The target was a DUF2384 domain-containing protein from Bosea.

Target sequence: MTEKFRHRSVVKNLSPEEAGQVILSIIEPRFASADVAYAWFRSEPLTGLSGRSALQLIAEGRAEAFLEYVEAIDAGVYA

Starting antibody Fv, numbered sequentially along each chain: VH: EVQLVESGGGLVQPGGSLRLSCAASGFTFSYFSIHWVRQAPGKGLEWVARIRISNGDTRYADSVKGRFTISADTSKNTAYLQMNSLRAEDTAVYYCAKDVIPVDPGGMSVWGQGTLVTVSS VL: DIQMTQSPSSLSASVGDRVTITCRASQDLIDLGLNGLAWYQQKPGKAPKLLIYWASSLKSGVPSRFSGSGSGTDFTLTISSLQPEDFATYYCQQAKSDPWTFGQGTKVEIK

Structure prediction before any mutation:
């Protein structure tokens, strides 16, 4: 796997606006189309994060928690 | 720097047509919607149309449906507003704007400086 | 269509005053747990500038004297200590459903 930056700090202290753009750049390439990625970003409940979507986590100031979740998936913890 | 620049405004007769452009830079164009908002002289703000760049989905205010068409060219990072069958009440400054959060519009974070459209005989 | 009503239409205030502007929506603005409500500042001859989105989230670079509150149908913009550069017209706007609609504006003037 090409090493994306695995430091959760890339979104630390970013506004929801800024964090959303960073997070989309990380997740969009993992989907077959941009529309699927964006629907997932907005609405897909994340079981390991109390059913919150990526968007809801960003709005709650929890963008680091989302990236921790992605890192755990990449390391095989959840799947 | 995130930037939107409108162009194409001018004076046109009733029943005429005009095409506005909104050139975007400094952000990932396909992540956002582009909106057009107009303001008649001395009046408030009126939302006109939007396009979701990623899938081409469009929405229009009832006052412009059937006369205006919003579109985009992703190779040029540019959105367009084709205005046909123009009426005097379409006279306004036209702003383009981008939404604040990718894929979930919570408001319009960056606005252009506007381009004036005047429809008069 | 969702109607947005601002109050007051205008107000006069002095530098240092606390200013409160209200906005009421004809329908609930909650979608996915987020309020689709934004506040803008506009000065004559200039484009609107986003201050607040999701009712209470401060846009990057906006001074902390601006704050937004409220949920559902009733919302408030507060300027805690008015500065000379804050004399402008303020608009609320719903972003829940088409067509997006604005309040009529509140002009904040020098007393």
């Amino acid at each position: 796997m090409t090493e994306k930056f695995r430091h959760r700090s890339v979104v630390k202290n970013l506004s929801p606006e800024e964090a959303g753009q960073v997070i989309l750049s990380i997740i969009e390439p993992r989907f077959a189309s941009a529309d699927v990625a964006y629907a997932w970003f907005r609405s897909e409940p994340l079981t390991g994060l109390s059913g919150r979507s990526a968007l809801q986590l960003i709005a709650e100031g929890r963008a680091e928690a989302f990236l921790e979740y992605v890192e755990a998936i990449d390391a095989g913890v959840y799947a | 720097e995130v930037q939107l620049v409108e162009s194409g405004g001018g004076l046109v007769q009733p029943g005429g047509s005009l095409r506005l452009s909104c050139a975007a830079s400094g952000f990932t164009f396909s992540y956002f919607s582009i909106h057009w908002v107009r303001q008649a002289p001395g009046k408030g703000l009126e939302w006109v149309a939007r396009i979701r760049i990623s899938n081409g989905d469009t929405r229009y205010a009832d006052s412009v449906k059937g006369r205006f068409t919003i579109s985009a060219d992703t190779s040029k990072n540019t959105a367009y507003l084709q205005m046909n069958s123009l009426r005097a009440e379409d006279t306004a400054v036209y702003y383009c704007a981008k939404d604040v959060i990718p894929v979930d519009p919570g408001g319009m974070s960056v606005w252009g400086q506007g381009t004036l459209v005047t429809v008069s005989s | 269509d969702i109607q947005m009503t601002q109050s007051p239409s205008s107000l006069s205030a002095s530098v240092g005053d606390r200013v409160t502007i209200t906005c009421r929506a004809s329908q609930d603005l909650i979608d996915l747990g987020l309020n689709g409500l934004a506040w803008y500042q506009q000065k004559p001859g200039k484009a609107p500038k986003l201050l607040i989105y999701w009712a209470s989230s401060l846009k990057s670079g906006v001074p902390s004297r601006f704050s937004g509150s409220g949920s559902g149908t009733d919302f408030t913009l507060t300027i805690s200590s008015l500065q000379p550069e804050d004399f402008a017209t303020y608009y609320c706007q719903q972003a829940k459903s088409d067509p997006w609609t604005f309040g009529q504006g509140t002009k904040v003037e020098i007393k």

All structures and binding changes described here were computational predictions, not measurements.

## Variant 1

With VH S30K/F32Y in CDR-H1, the predicted result was essentially no change in binding. VH Lys30 only grazed target Glu28 and Tyr38, remaining as peripheral as the serine, and VH Tyr32 lay against target Gln21 as the phenylalanine had. The starting design remained the parent.

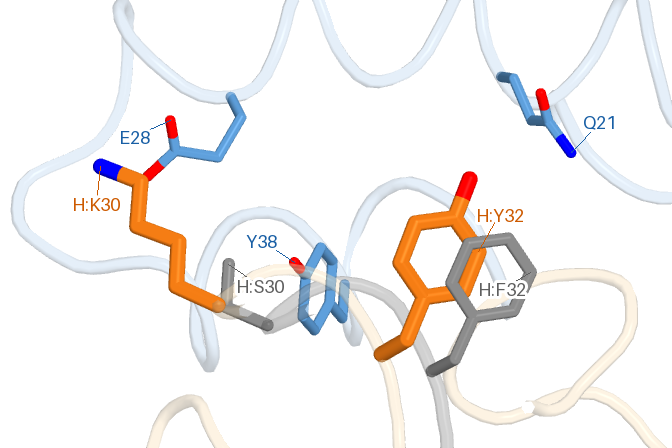
VH S30K/F32Y near target Gln21, Glu28 and Tyr38, with old side chains gray, new ones orange and target residues blue. The close-ups each come from a single predicted structure, whose polar contacts are dashed; the description keeps to bonds found in a majority of the models.

## Variant 2

For VH F32N/D104L and VL D31T/S60N, predicted binding weakened relative to the parent. VH Asp104 (CDR-H3) and VL Asp31 (CDR-L1) both gave up salt bridges to target Arg42, and VH position 32 left target Gln21. VH Leu104 gained contacts with target Phe41, Arg42 and Leu55, and VL Asn60 hydrogen-bonded to target Glu18, but these apparently did not compensate.

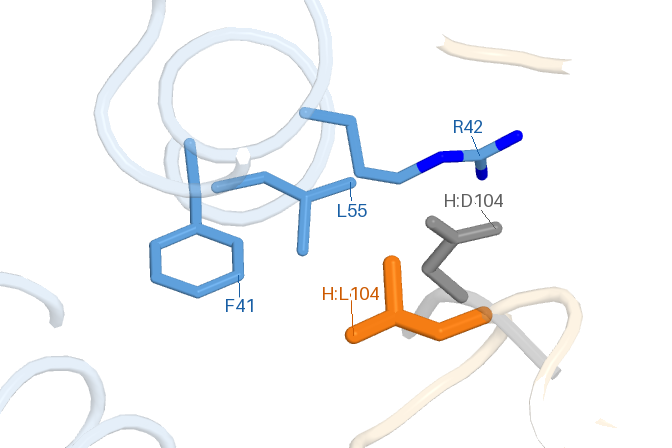
VH D104L with target Phe41, Arg42 and Leu55.

## Variant 3

When VH D104P was made alone, the binder was predicted to bind far worse, and no reliable pose emerged. Proline removed the carboxylate that paired with target Arg42. Since a pose had survived with leucine here, proline probably also distorted the CDR-H3 backbone.

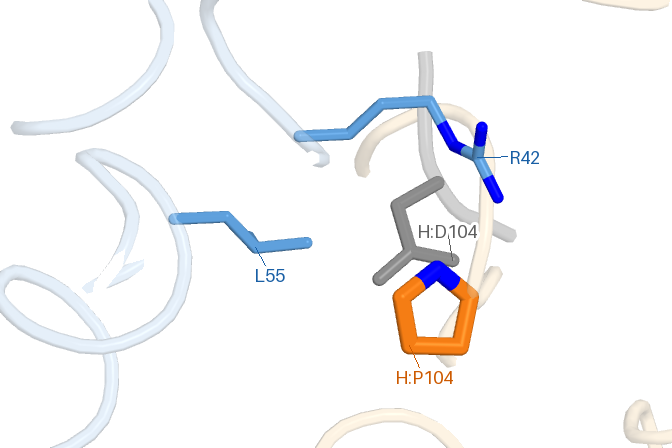
VH D104P with target Arg42 and Leu55.

## Variant 4

The binder with VL L34Y in CDR-L1 fell far short of the parent in predicted binding and could not be placed with confidence. The leucine had rested against target Leu55 and Ala59, a nonpolar patch that perhaps could not accommodate a larger ring bearing a hydroxyl.

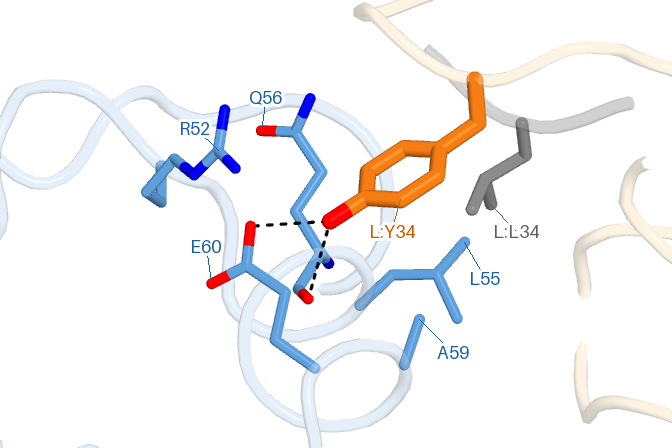
VL L34Y with target Arg52, Leu55, Gln56, Ala59 and Glu60.

## Variant 5

Once VH S30T/Y31P/S54T/N55A was introduced, the modelled binder held the target more loosely. VH Tyr31 had covered target Gln21, Leu24 and Ser25 and hydrogen-bonded to Glu28; proline kept none of this. In CDR-H2, VH Thr54 touched target Ala34 but lost the serine's hydrogen bond to Asp35, which VH Ala55 scarcely reached. Either loop could have accounted for the decline.

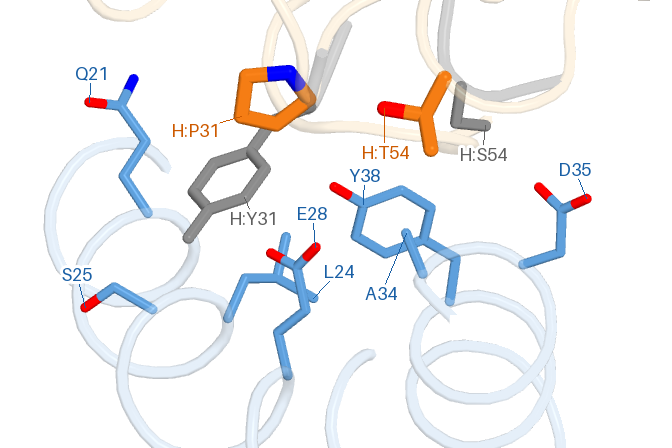
VH Y31P/S54T with target Gln21, Leu24, Ser25, Glu28, Ala34, Asp35 and Tyr38.

## Variant 6

Given VH V100R/I101W and VL L32D/W54L, predicted binding dropped sharply, leaving no dependable pose. In the parent, VH Val100 and Ile101 (CDR-H3) met target Glu17, VL Leu32 (CDR-L1) met target Arg42 and Gln56, and VL Trp54 (CDR-L2) spanned target Pro16, Leu55 and Ala59. Altering size or charge throughout these hydrophobic side chains probably spoiled the fit, though no single change could be blamed.

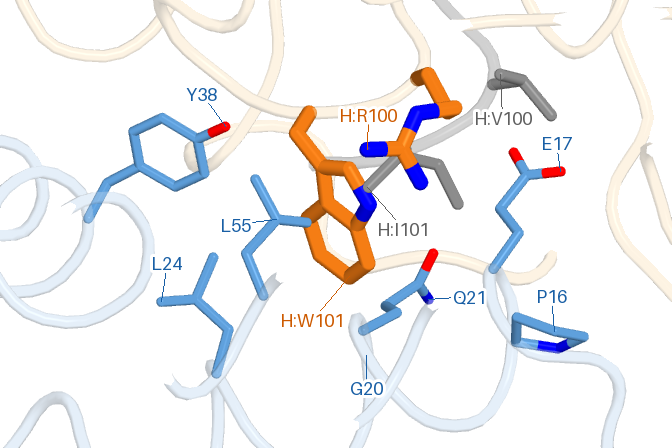
VH V100R/I101W with target Pro16, Glu17, Gly20, Gln21, Leu24, Tyr38 and Leu55.

## Variant 7

Taking on VH F32N/K98H and VL Y53F/K59H resulted in a predicted loss of binding. VL Lys59 (CDR-L2) had formed a salt bridge with target Glu17, which the shorter, mostly neutral histidine only brushed. VH His98 lost a marginal contact with the same glutamate, and VH Asn32 withdrew from target Gln21. In the framework, VL Phe53 preserved the contact with target Pro16, making it a less likely cause.

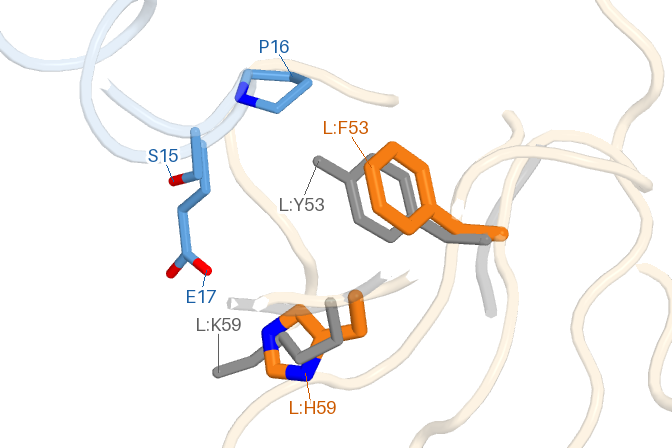
VL Y53F/K59H with target Ser15, Pro16 and Glu17.

## Variant 8

For VH F32Y and VL G33D/S57T/S60G, predicted binding improved, and this variant became the parent. VL Asp33 (CDR-L1) formed a salt bridge with target Arg52, where glycine had offered no side chain. VH Tyr32 now hydrogen-bonded to target Gln21. In CDR-L2, VL Thr57 reached target Pro16, while VL Gly60 shed only marginal contacts. F32Y had brought no gain alongside S30K, so the new charge pair was a plausible but unproven contributor.

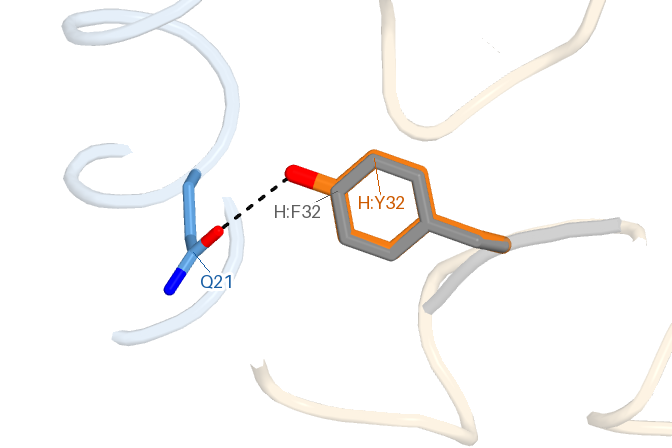
VH F32Y with target Gln21.

## Variant 9

When VH S54M/P102N was made, the binder was expected to bind worse. VH Met54 extended over target Ala34, Asp35 and Tyr38, but in CDR-H3, VH Asn102 abandoned the proline's contacts with target Gly20 and Leu24 for Tyr38. Neighboring VH Val103 lost target Tyr38, suggesting that the proline had shaped the loop as well as supplying a nonpolar surface.

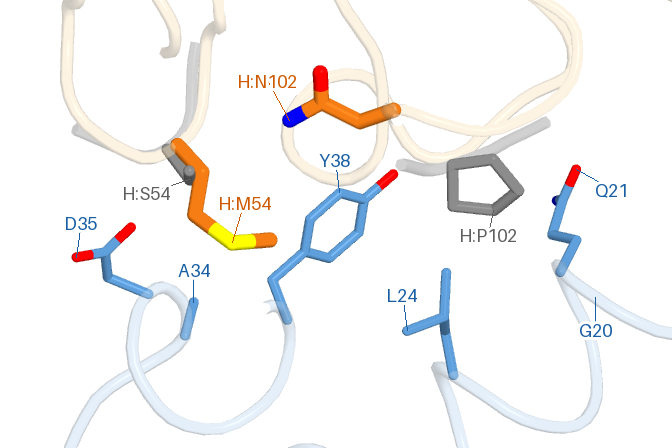
VH S54M/P102N with target Gly20, Gln21, Leu24, Ala34, Asp35 and Tyr38.

## Variant 10

The binder with VH S30K/S109D and VL D33G/T57K greatly underperformed the parent in the prediction, with no trustworthy pose. It lacked the aspartate that paired with target Arg52, and a lysine replaced the threonine beside target Pro16. VH Asp109 (CDR-H3) may also have repelled target Glu17. VH Lys30, tolerated earlier, was a weaker suspect.

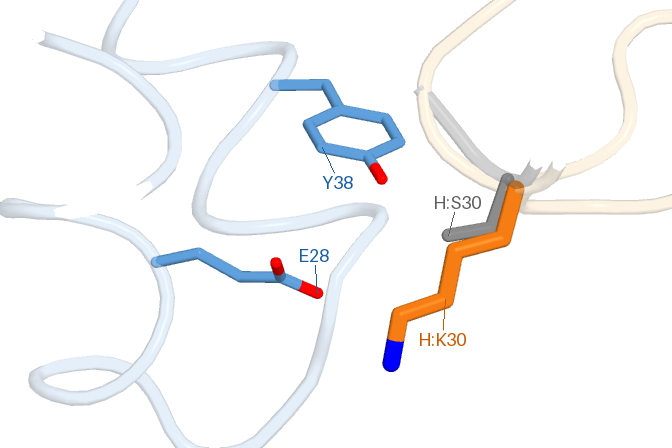
VH S30K, laid onto the parent's pose, with target Glu28 and Tyr38.

## Variant 11

Once VH V103S/P105E was introduced into CDR-H3, the modelled binder held the target more tightly and became the parent. VH Ser103 exchanged the valine's contacts with target Tyr38, Phe41 and Arg42 for one with Leu55. VH Glu105 formed a salt bridge with target Arg42, which proline had hardly reached, and VH Arg52 settled against target Tyr38. The gain could have come from the added charge or from a rearranged loop.

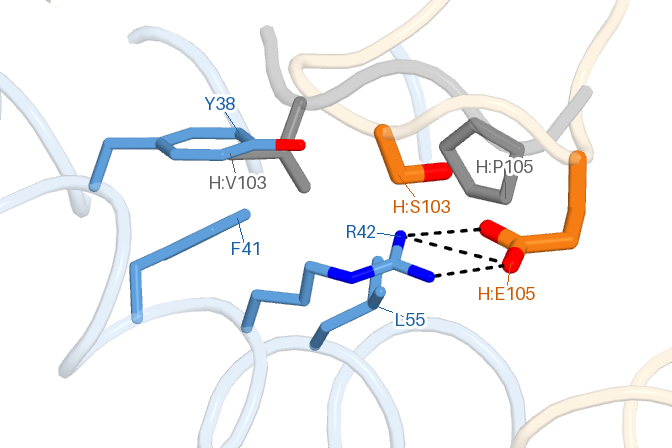
VH V103S/P105E with target Tyr38, Phe41, Arg42 and Leu55.

## Variant 12

Given VH R52N/S103R and VL D33N/L34F, predicted binding fell steeply. VH Asn52 (CDR-H2) lost the arginine's hydrogen bond and packing with target Tyr38, and neutral VL Asn33 lost the salt bridge to target Arg52. VH Arg103 left target Leu55 to pair with Asp35, while VL Phe34 spread over target Leu55, Gln56 and Ala59. The new contacts apparently could not replace the old.

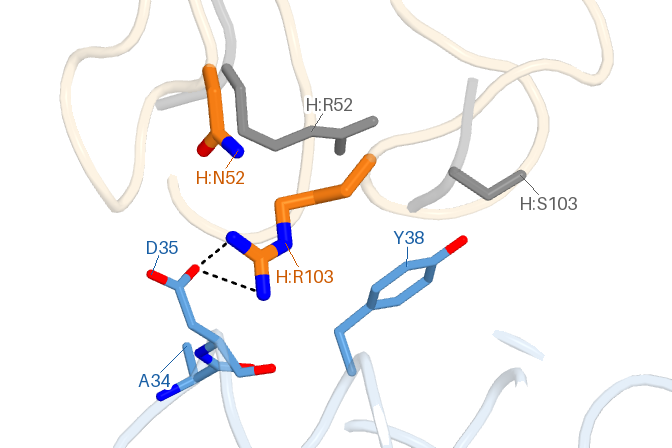
VH R52N/S103R with target Ala34, Asp35 and Tyr38, the parent laid onto the new pose.

## Variant 13

With VH Y31H/S54R/S103N and VL K59S, the predicted result was a loss of binding. VH His31 hydrogen-bonded to target Glu28, and VH Arg54 formed a salt bridge with target Asp35. However, VH Asn103 gave up target Leu55, and VL Ser59 could not maintain the salt bridge to target Glu17. As in variant 7, removal of that lysine accompanied the decline, although it was never tested alone.

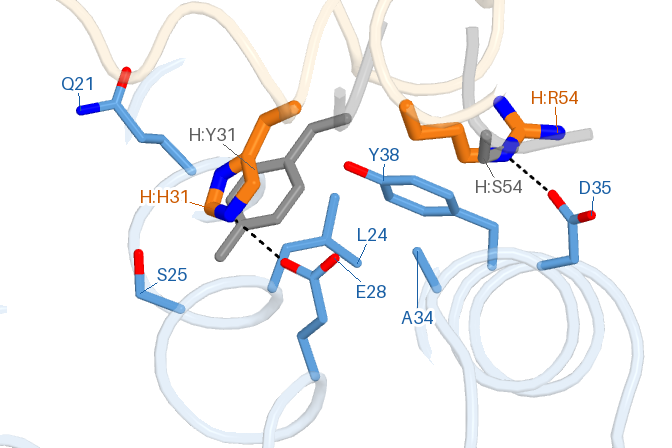
VH Y31H/S54R with target Gln21, Leu24, Ser25, Glu28, Ala34, Asp35 and Tyr38.

## Variant 14

For VH R52L alone, predicted binding weakened. Leucine still lay against target Tyr38 but could not reproduce the arginine's hydrogen bond. This isolated change suggested that nonpolar contact was insufficient at this CDR-H2 position.

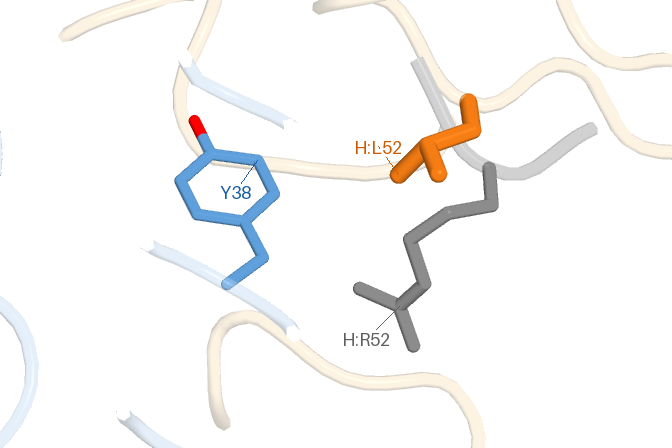
VH R52L with target Tyr38.

## Variant 15

When VH E105L was made, the binder was predicted to bind better, and the change was carried forward. The salt bridge to target Arg42 disappeared, and the leucine made little contact itself. Instead, VH Ser103 gained backbone hydrogen bonds with target Tyr38 and Arg42, and VL Leu34 regained target Ala59. The benefit therefore seemed indirect, perhaps a better-seated CDR-H3, and the glutamate's charge had proved dispensable.

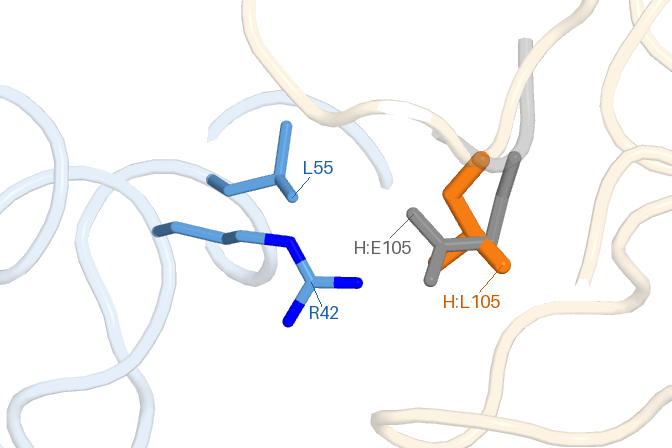
VH E105L with target Arg42 and Leu55.

## Variant 16

The binder with VH Y31K/R52Y trailed the parent badly in predicted binding. VH Lys31 paired with target Glu28 and contacted Tyr38, but surrendered the tyrosine's coverage of target Gln21, Leu24 and Ser25. VH Tyr52, like the earlier leucine, touched target Tyr38 without a hydrogen bond, and VH Ser103 lost its backbone bond to that residue. New polar contacts with target Glu17 evidently did not offset these losses.

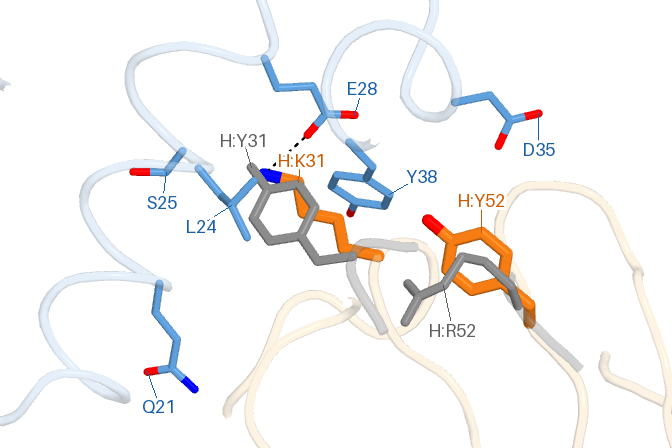
VH Y31K/R52Y with target Gln21, Leu24, Ser25, Glu28, Asp35 and Tyr38.

## Variant 17

Once VH I101V/P102V was introduced, the modelled binder held the target much more loosely. The shorter VH Val101 barely reached target Glu17 and Leu55. VH Val102 kept the proline's contacts with target Leu24 and Tyr38, yet VH Ser103 lost target Leu55 and its backbone bond to Tyr38. Despite polar contacts gained elsewhere, CDR-H3 seemed to depend on the isoleucine's reach, the proline's rigidity or both.

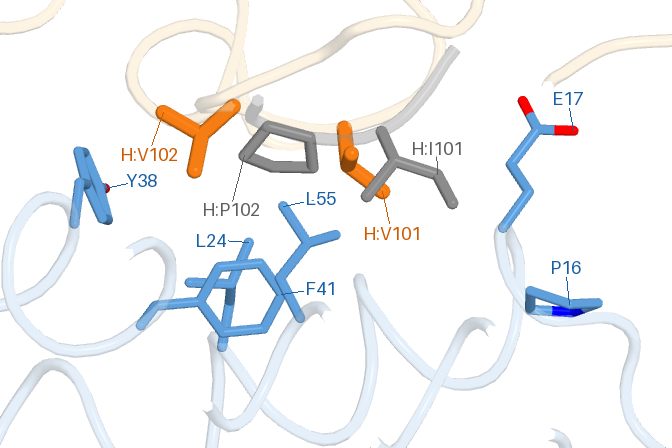
VH I101V/P102V with target Pro16, Glu17, Leu24, Tyr38, Phe41 and Leu55.

## The resulting design

Variant 15 was the best overall, with a confidently modelled interface and far better predicted binding than the starting design. Relative to that design, it carried VH F32Y/V103S/P105L and VL G33D/S57T/S60G.

Final sequence: VH: EVQLVESGGGLVQPGGSLRLSCAASGFTFSYYSIHWVRQAPGKGLEWVARIRISNGDTRYADSVKGRFTISADTSKNTAYLQMNSLRAEDTAVYYCAKDVIPSDLGGMSVWGQGTLVTVSS VL: DIQMTQSPSSLSASVGDRVTITCRASQDLIDLDLNGLAWYQQKPGKAPKLLIYWASTLKGGVPSRFSGSGSGTDFTLTISSLQPEDFATYYCQQAKSDPWTFGQGTKVEIK

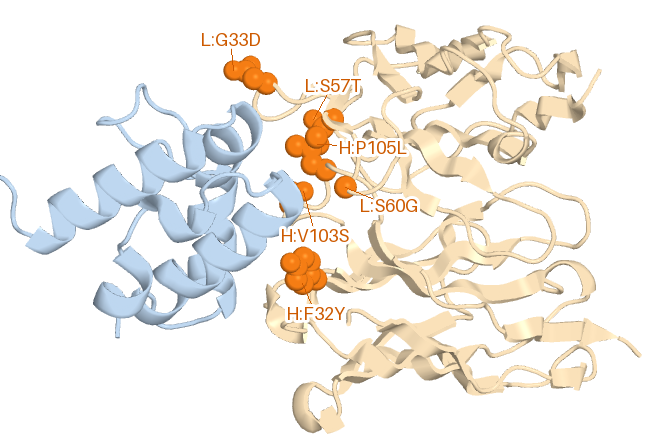
The whole final complex, with the target pale blue, the binder pale orange and side chains differing from the start as orange spheres.

## What the predictions favored

The predictions favored nonpolar contact with target Pro16, Leu24, Leu55 and Ala59, supplied by VH Ile101 and Pro102 and by VL Leu34 and Trp54. Around these lay complementary charges: VL Asp31 for target Arg42, VL Asp33 for target Arg52, and VL Lys59 for target Glu17. Tyrosines at VH 31 and 32 suited the target helix from Gln21 to Glu28. Target Tyr38 was best served by VH Arg52, which combined packing with a hydrogen bond, and by a small serine at VH 103, with leucine preferred to glutamate at VH 105.

The clearest changes to avoid, each tested alone, were proline at VH 104, tyrosine at VL 34 and leucine at VH 52. Variants that replaced VH Tyr31, Ile101 or Pro102, or removed the VL charges, also fared worse, though always in combination with other changes. Added salt bridges to target Glu28 or Asp35 never rescued such losses: the predictions favored preserving the close fit of the loops over simply accumulating charge pairs.